Designing a minibinder for an acyl carrier protein

The target is an acyl carrier protein from Micromonospora.

Target sequence: MDGQTRREGGAVLERERVAEIVLREVVKLIKEEGGEDGEVSLQSGLADSGLDSLAFAVLVTRLEQSMGFDPFLALEDEIFPRTVGELVEVYVGNQMESVPPHR

Starting binder sequence: SLPPEERRRKVREAFRRLARKLPGFSDKAKFKVGRILLPAEEGPVNEEDAEELFREFEEILEKVARKKGLSEEEVERHREAFKEFLRELLAL

Predicted structure:
Amino acid sequence: MDGQTRREGGAVLERERVAEIVLREVVKLIKEEGGEDGEVSLQSGLADSGLDSLAFAVLVTRLEQSMGFDPFLALEDEIFPRTVGELVEVYVGNQMESVPPHR
Amino acid sequence: SLPPEERRRKVREAFRRLARKLPGFSDKAKFKVGRILLPAEEGPVNEEDAEELFREFEEILEKVARKKGLSEEEVERHREAFKEFLRELLAL
Repeated sequence: MDGQTRREGGAVLERERVAEIVLREVVKLIKEEGGEDGEVSLQSGLADSGLDSLAFAVLVTRLEQSMGFDPFLALEDEIFPRTVGELVEVYVGNQMESVPPHR
Repeated sequence: SLPPEERRRKVREAFRRLARKLPGFSDKAKFKVGRILLPAEEGPVNEEDAEELFREFEEILEKVARKKGLSEEEVERHREAFKEFLRELLAL
């Protein structure tokens, strides 16, 4: 469950599994912020869900712990995610070039 | 001093005010500012901390200004917005 996917030894995660992790962490953070945790989906806008840039920084830190890498170190401005689904794609698309979390 | 959850709430409120004053910043640029501010949620910010945060913000602002072609007046307004935010943090 929440702790067992800390890092799967370099194995590439299925898109569905990445989506599950991302959605879980988004809902968790919204609840902690006191916001509406209703129908969050892949189509949900990150900003529209009440996650400001500081909350988003927290989210990314937590996802790094779950995914084992930080794709935002090299992410280009033009592809910065705006929806939950786009955020999932950032992790899915960067798994093959992953770098262990450091710094 | 403030309880940890109250501090986090006040820092978040101050950051929201700051973010509205950074119209030249993309979502990624605001995210970078958010990342340098994570320690401010965890504990008090003293003068030395504020000076370091300002230097880190100026590095981000310099890149934003170059990329977006911000005027000197726009850059100064962004700098002043961050100084006001730092004054809020120092008062916590």

All structures and substitution effects described here come from computation, not from experiment.

Round 1. Problem: Binder G34, in helix 2, only grazes target L54 and A57. What does G34->Y do? Solution: The variant scores below the starting design and is dropped. It has no reliably predicted placement on the target. Glycine lacks a side chain, so a tyrosine ring probably needs more room than this spot offers.

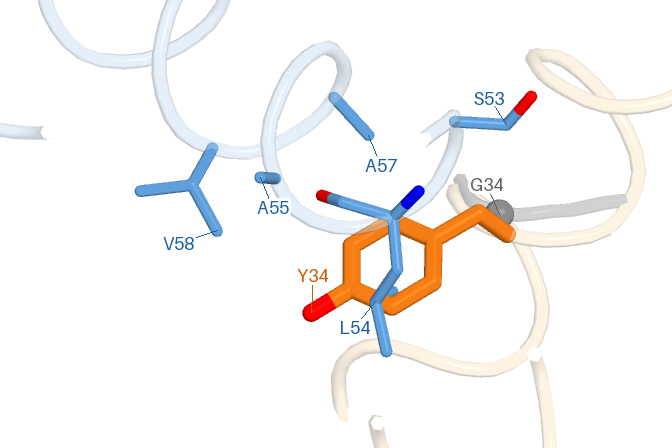
G34->Y is laid onto the earlier design's pose near target L54, A57 and V58, with the old residue gray, the new one orange and target residues blue. These views use one predicted model apiece and draw its polar contacts as dashes; the discussion ignores those that don't recur across predictions.

Round 2. Problem: Binder K28, in helix 2, forms a salt bridge with target D77, hydrogen-bonds to the L75 backbone and rests against F80. How does K28->F fare? Solution: It is predicted to strengthen binding and is carried forward. F28 lies against target L75, D77 and F80 without either polar bond. Covering this patch with a ring appears to be worth more than the lysine's charge pairing.

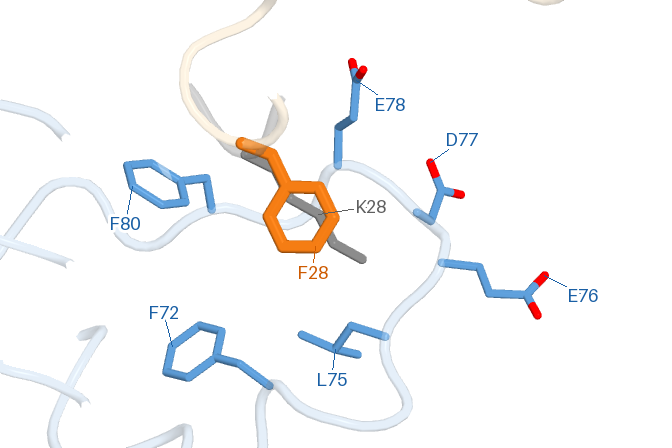
K28->F is shown with target L75, D77 and F80.

Round 3. Problem: Binder D27, in helix 2, touches target F80. What follows from D27->I? Solution: This is a poorer predicted binder than the best design so far, so D27 stays. I27 also touches target F80, and the greasier side chain finds no additional partner. The contacts do not explain the decline.

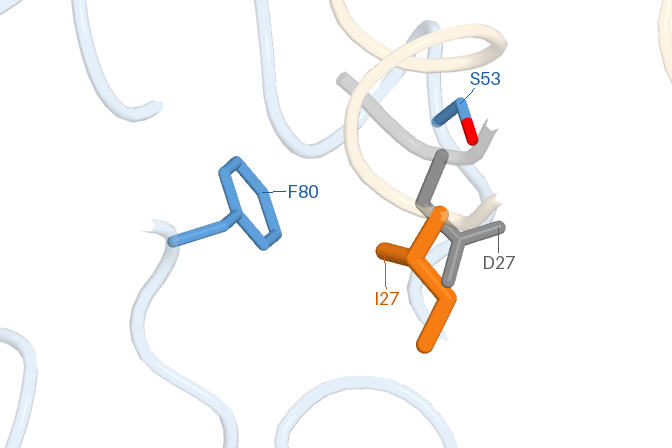
D27->I is shown with target S53 and F80.

Round 4. Problem: Binder F28 contacts target L75, D77 and F80. What is the effect of F28->H? Solution: The two designs score about the same, and F28 stays. H28 keeps these partners and hydrogen-bonds to target D77. Elsewhere, binder R35 and L38 lose contact with target T61, and binder R12 is no longer near the like-charged target R62. A more polar flat ring seems able to stand in for phenylalanine.

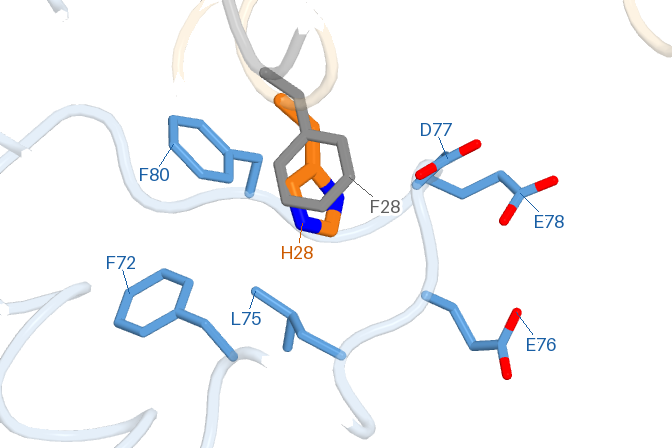
F28->H is shown with target L75, D77 and F80.

Round 5. Problem: Binder E59, in helix 3, has no lasting contact with the target. What does the charge reversal E59->K do? Solution: Predicted binding is essentially unchanged, and the substitution is not kept. K59 finds no regular partner either, although binder L37 now touches target L54. Position 59 probably lies too far from the interface for its charge to matter much.

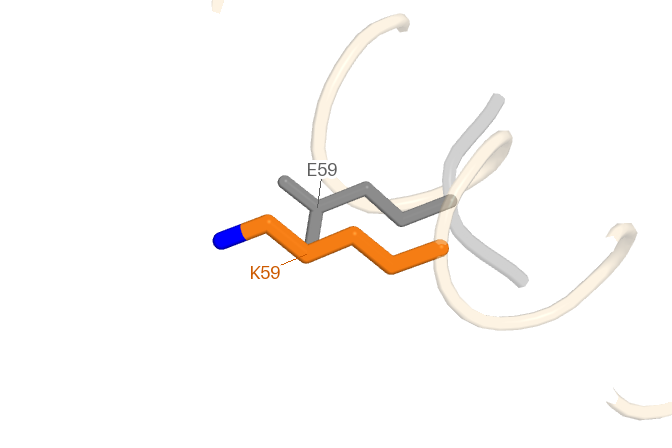
E59->K is shown with no target residue close enough to draw.

Round 6. Problem: The ring of binder F28 rests on target L75, D77 and F80. How does F28->I compare? Solution: It is predicted to weaken binding and is set aside. I28 reaches only target F80, and binder R8 comes near the like-charged target R62. Hydrophobicity alone seems insufficient here, since the short, branched side chain covers less of the patch than a ring does.

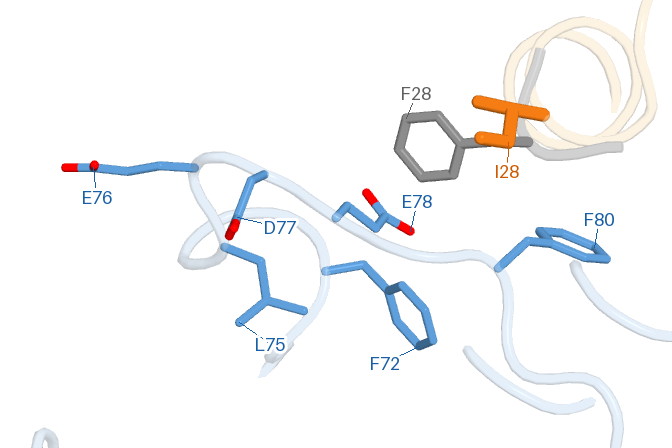
F28->I is shown with target L75, D77 and F80.

Round 7. Problem: Binder G34 sits in faint contact with target L54 and A57. What happens with G34->D? Solution: The variant scores far below the best design so far, and glycine stays. The modelled complex is too uncertain to assign contacts. Aspartate likely crowds a tight spot while also pressing a charge against nonpolar side chains.

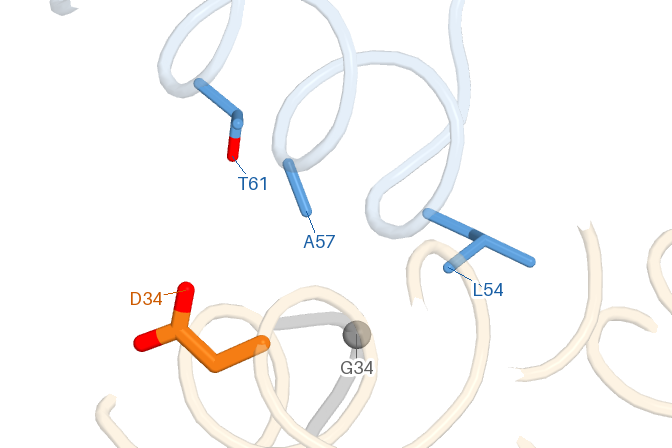
G34->D is laid onto the earlier design's pose near target L54, A57 and T61.

Round 8. Problem: Binder S26, in a loop, makes no consistent target contact. What comes of S26->Y? Solution: It is predicted to diminish binding and is discarded. Y26 meets target S53, and the binder shifts. Binder R8 and R12 gain contacts with target E32, and binder R16 with target L54. However, binder F28 loses target D77 and F80, and binder F31 loses target A57. The gains apparently do not repay the disturbed aromatic packing.

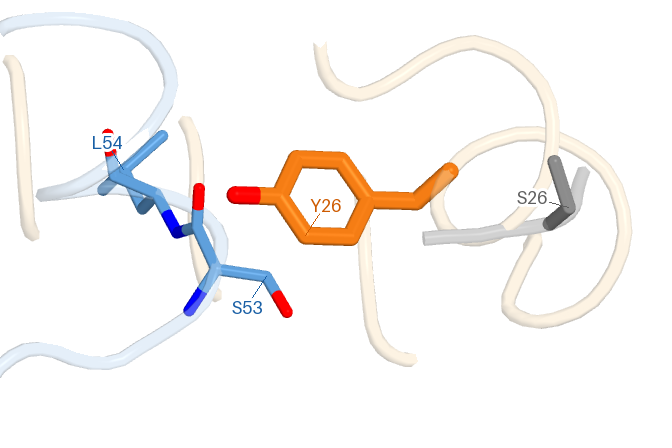
S26->Y is shown near target S53 and L54, with the old binder laid onto the new pose.

Round 9. Problem: Binder F31, in helix 2, nestles among target F56, A57, V60, F72 and F80. What does F31->Y change? Solution: The variant scores about level with the best design so far, so F31 remains. Y31 has the same neighbours, suggesting that the pocket tolerates an added hydroxyl. Elsewhere, binder E41 gains contact with target L54, binder R35 and L38 lose target T61, and binder R12 is no longer close to target R62.

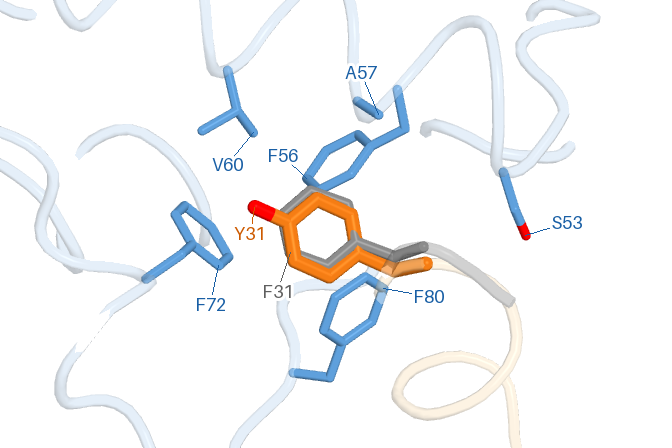
F31->Y is shown with target F56, A57, V60, F72 and F80.

Round 10. Problem: Binder D27 touches target F80, while binder F28 touches target L75, D77 and F80. How do D27->S and F28->K fare together? Solution: The pair gives a poorer predicted binder, and neither is kept. S27 still meets target F80. K28 touches target E76 and F80 and hydrogen-bonds to the L75 and E76 backbone, while binder R35 loses its hydrogen bond to target T61. Given round 2, losing the ring probably contributes, but the serine's effect is not isolated.

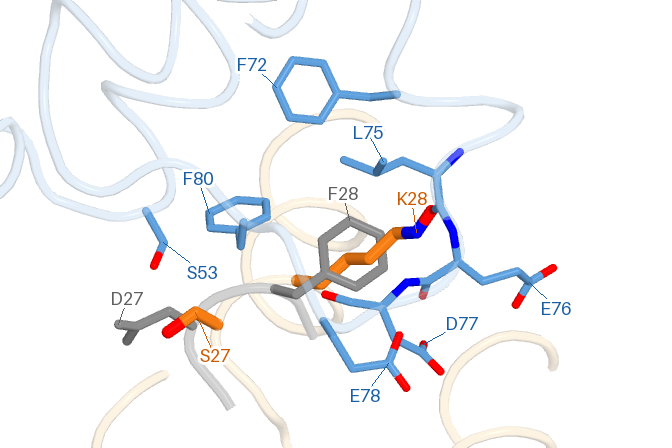
D27->S and F28->K are shown with target L75, E76, D77 and F80.

Round 11. Problem: Binder S26 has no regular target partner, and binder G34 brushes target L54 and A57. What results from S26->H with G34->E? Solution: Together they are predicted to weaken binding greatly, and both are dropped. No dependable arrangement of the complex emerges. Glutamate is the likelier cause, given the other substitutions at position 34, but the histidine may contribute too.

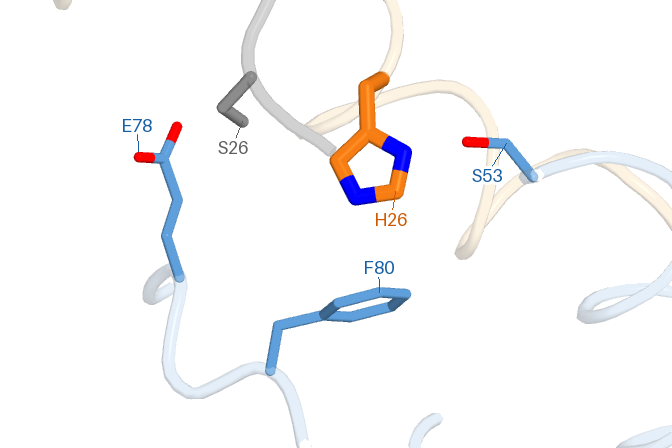
S26->H is shown near target S53, E78 and F80, with the variant laid onto the earlier design's pose.

Round 12. Problem: Binder F15, in helix 1, leans on target S53 and L54, while binder L37, in helix 2, has no persistent target contact. What do F15->H and L37->V do together? Solution: They are predicted to boost binding, and both join F28 in the best design so far. H15 touches target L54, and V37 makes no regular contact. Histidine may suit this partly polar surface, but the contacts do not explain the gain, and neither substitution can be credited alone.

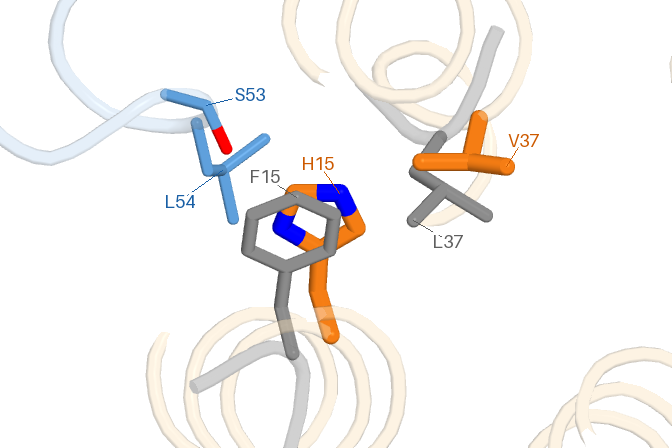
F15->H and L37->V are shown with target S53 and L54.

Round 13. Problem: Binder F31 occupies the pocket formed by target F56, A57, V60, F72 and F80. How does F31->L fare? Solution: This is a far poorer predicted binder, and F31 stays. The binder shifts, and L31 has no stable hold on the target. Since tyrosine is tolerated here, the pocket seems to need the size and flat face of an aromatic ring, which leucine lacks.

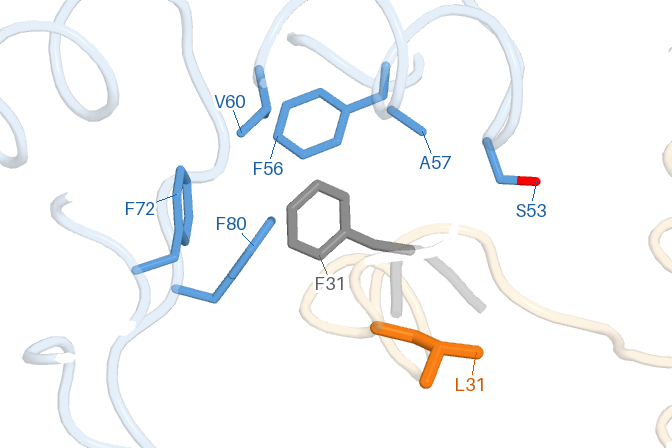
F31->L is shown with target F56, A57, V60, F72 and F80.

Round 14. Problem: In the best design so far, binder F28 contacts target L75 and F80. What is the effect of F28->Y? Solution: Predicted binding stays about the same, and F28 is retained. Y28 lies against target D77 and F80 and hydrogen-bonds to the L75 backbone. As with histidine, the ring appears to be what counts, and the extra hydrogen bond brings no clear advantage.

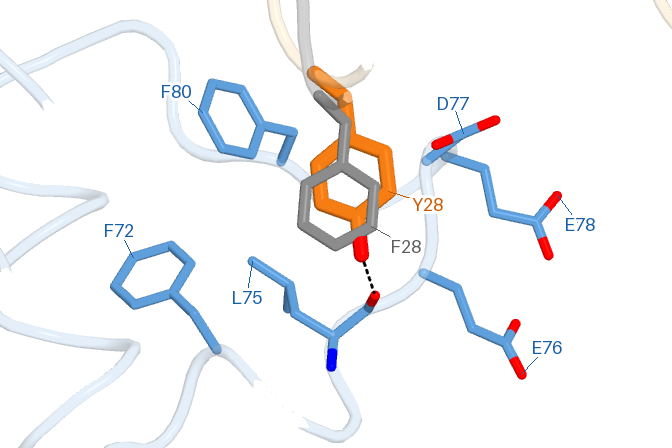
F28->Y is shown with target L75, D77 and F80.

Round 15. Problem: Binder R16, in helix 1, forms salt bridges with target E33 and D52. What does R16->Y do? Solution: The variant scores below the best design so far, so arginine stays. Y16 touches target D52 and hydrogen-bonds to it, but the salt bridges are gone. A neutral hydroxyl is probably a poorer match for these acidic residues than a positive charge.

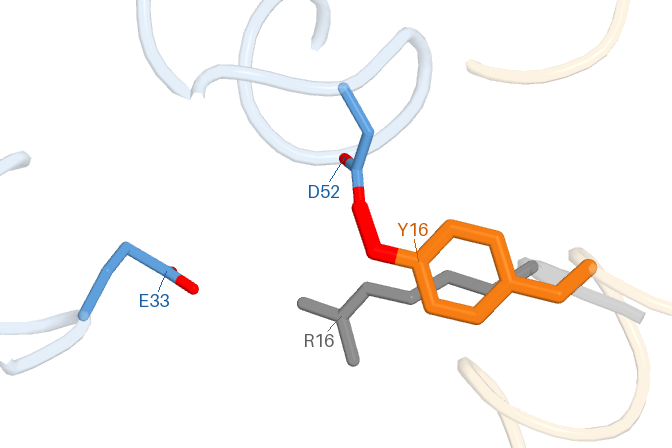
R16->Y is shown with target E33 and D52.

Round 16. Problem: Binder F28 rests against target L75 and F80. With H15 and V37 in the binder, what follows from F28->K alone? Solution: It is predicted to diminish binding, and F28 remains. K28 touches only target F80, without the salt bridge it makes in the starting design. As in round 2, a flexible, charged chain seems to suit this patch less well than a ring.

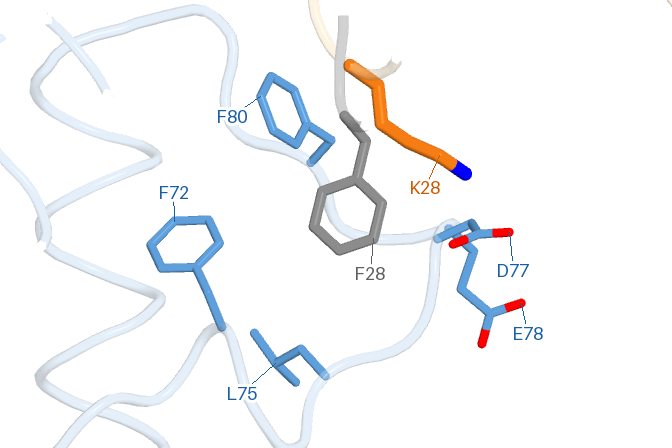
F28->K is shown with target L75, D77 and F80.

Round 17. Problem: Binder E41, in helix 2, makes only glancing contact with target L54. How does E41->L compare? Solution: The variant is a better predicted binder and is kept. L41 settles against target L54, plausibly because leucine suits that nonpolar side chain better than a carboxylate does. Binder V37 also reaches target L54, binder L38 gains target A57, and binder K30 makes a backbone hydrogen bond with target S53. Binder R12 and R35 lose contact with target L54 and A57, respectively.

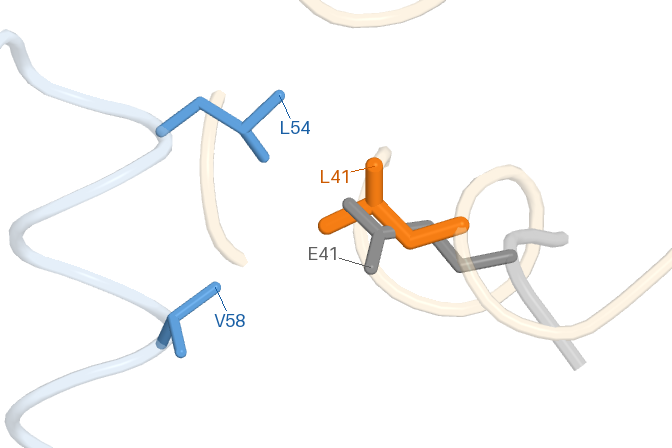
E41->L is shown with target L54 and V58.

The best design overall carries K28->F, F15->H, L37->V and E41->L. It scores far above the starting design, and its interface is predicted with confidence.

Final binder sequence: SLPPEERRRKVREAHRRLARKLPGFSDFAKFKVGRIVLPALEGPVNEEDAEELFREFEEILEKVARKKGLSEEEVERHREAFKEFLRELLAL

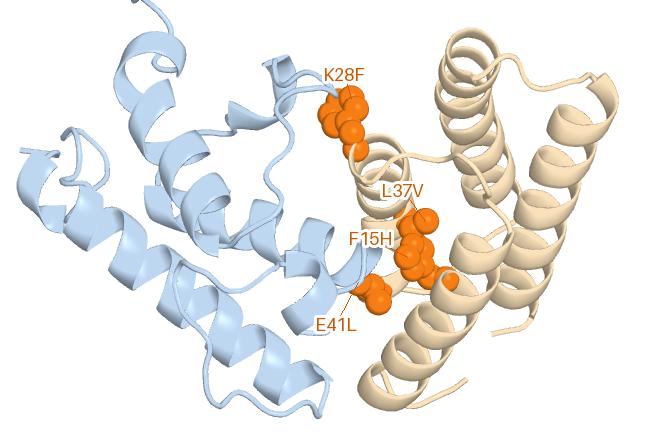
The whole final complex is shown with the target pale blue, the binder pale orange and the side chains that differ from the start as orange spheres.

Against this target, the predictions favor aromatic rings on binder helix 2. Position 31 takes phenylalanine or tyrosine to fill the pocket of target F56, A57, V60, F72 and F80. Position 28 does about equally well with phenylalanine, tyrosine or histidine beside target L75, D77 and F80. Further along the helix, nonpolar binder V37, L38 and L41 cover target L54, A57 and V58. Binder H15 touches target L54 and hydrogen-bonds to target S53 in the final model, though its benefit is seen only together with V37.

Positive charges surround this nonpolar core. Binder R16 pairs with target E33 and D52 and is favored over tyrosine. Binder R12, R35 and K67 form modelled salt bridges with target E33, D70 and D77, respectively, although no round tests them.

The predictions also favor keeping binder G34, where the helix appears to leave little room, along with D27 over isoleucine and S26 over tyrosine. They argue most strongly against an acidic side chain at position 34 or trading the ring at 31 for leucine, and also against a bulky ring at 34 and lysine or isoleucine at 28.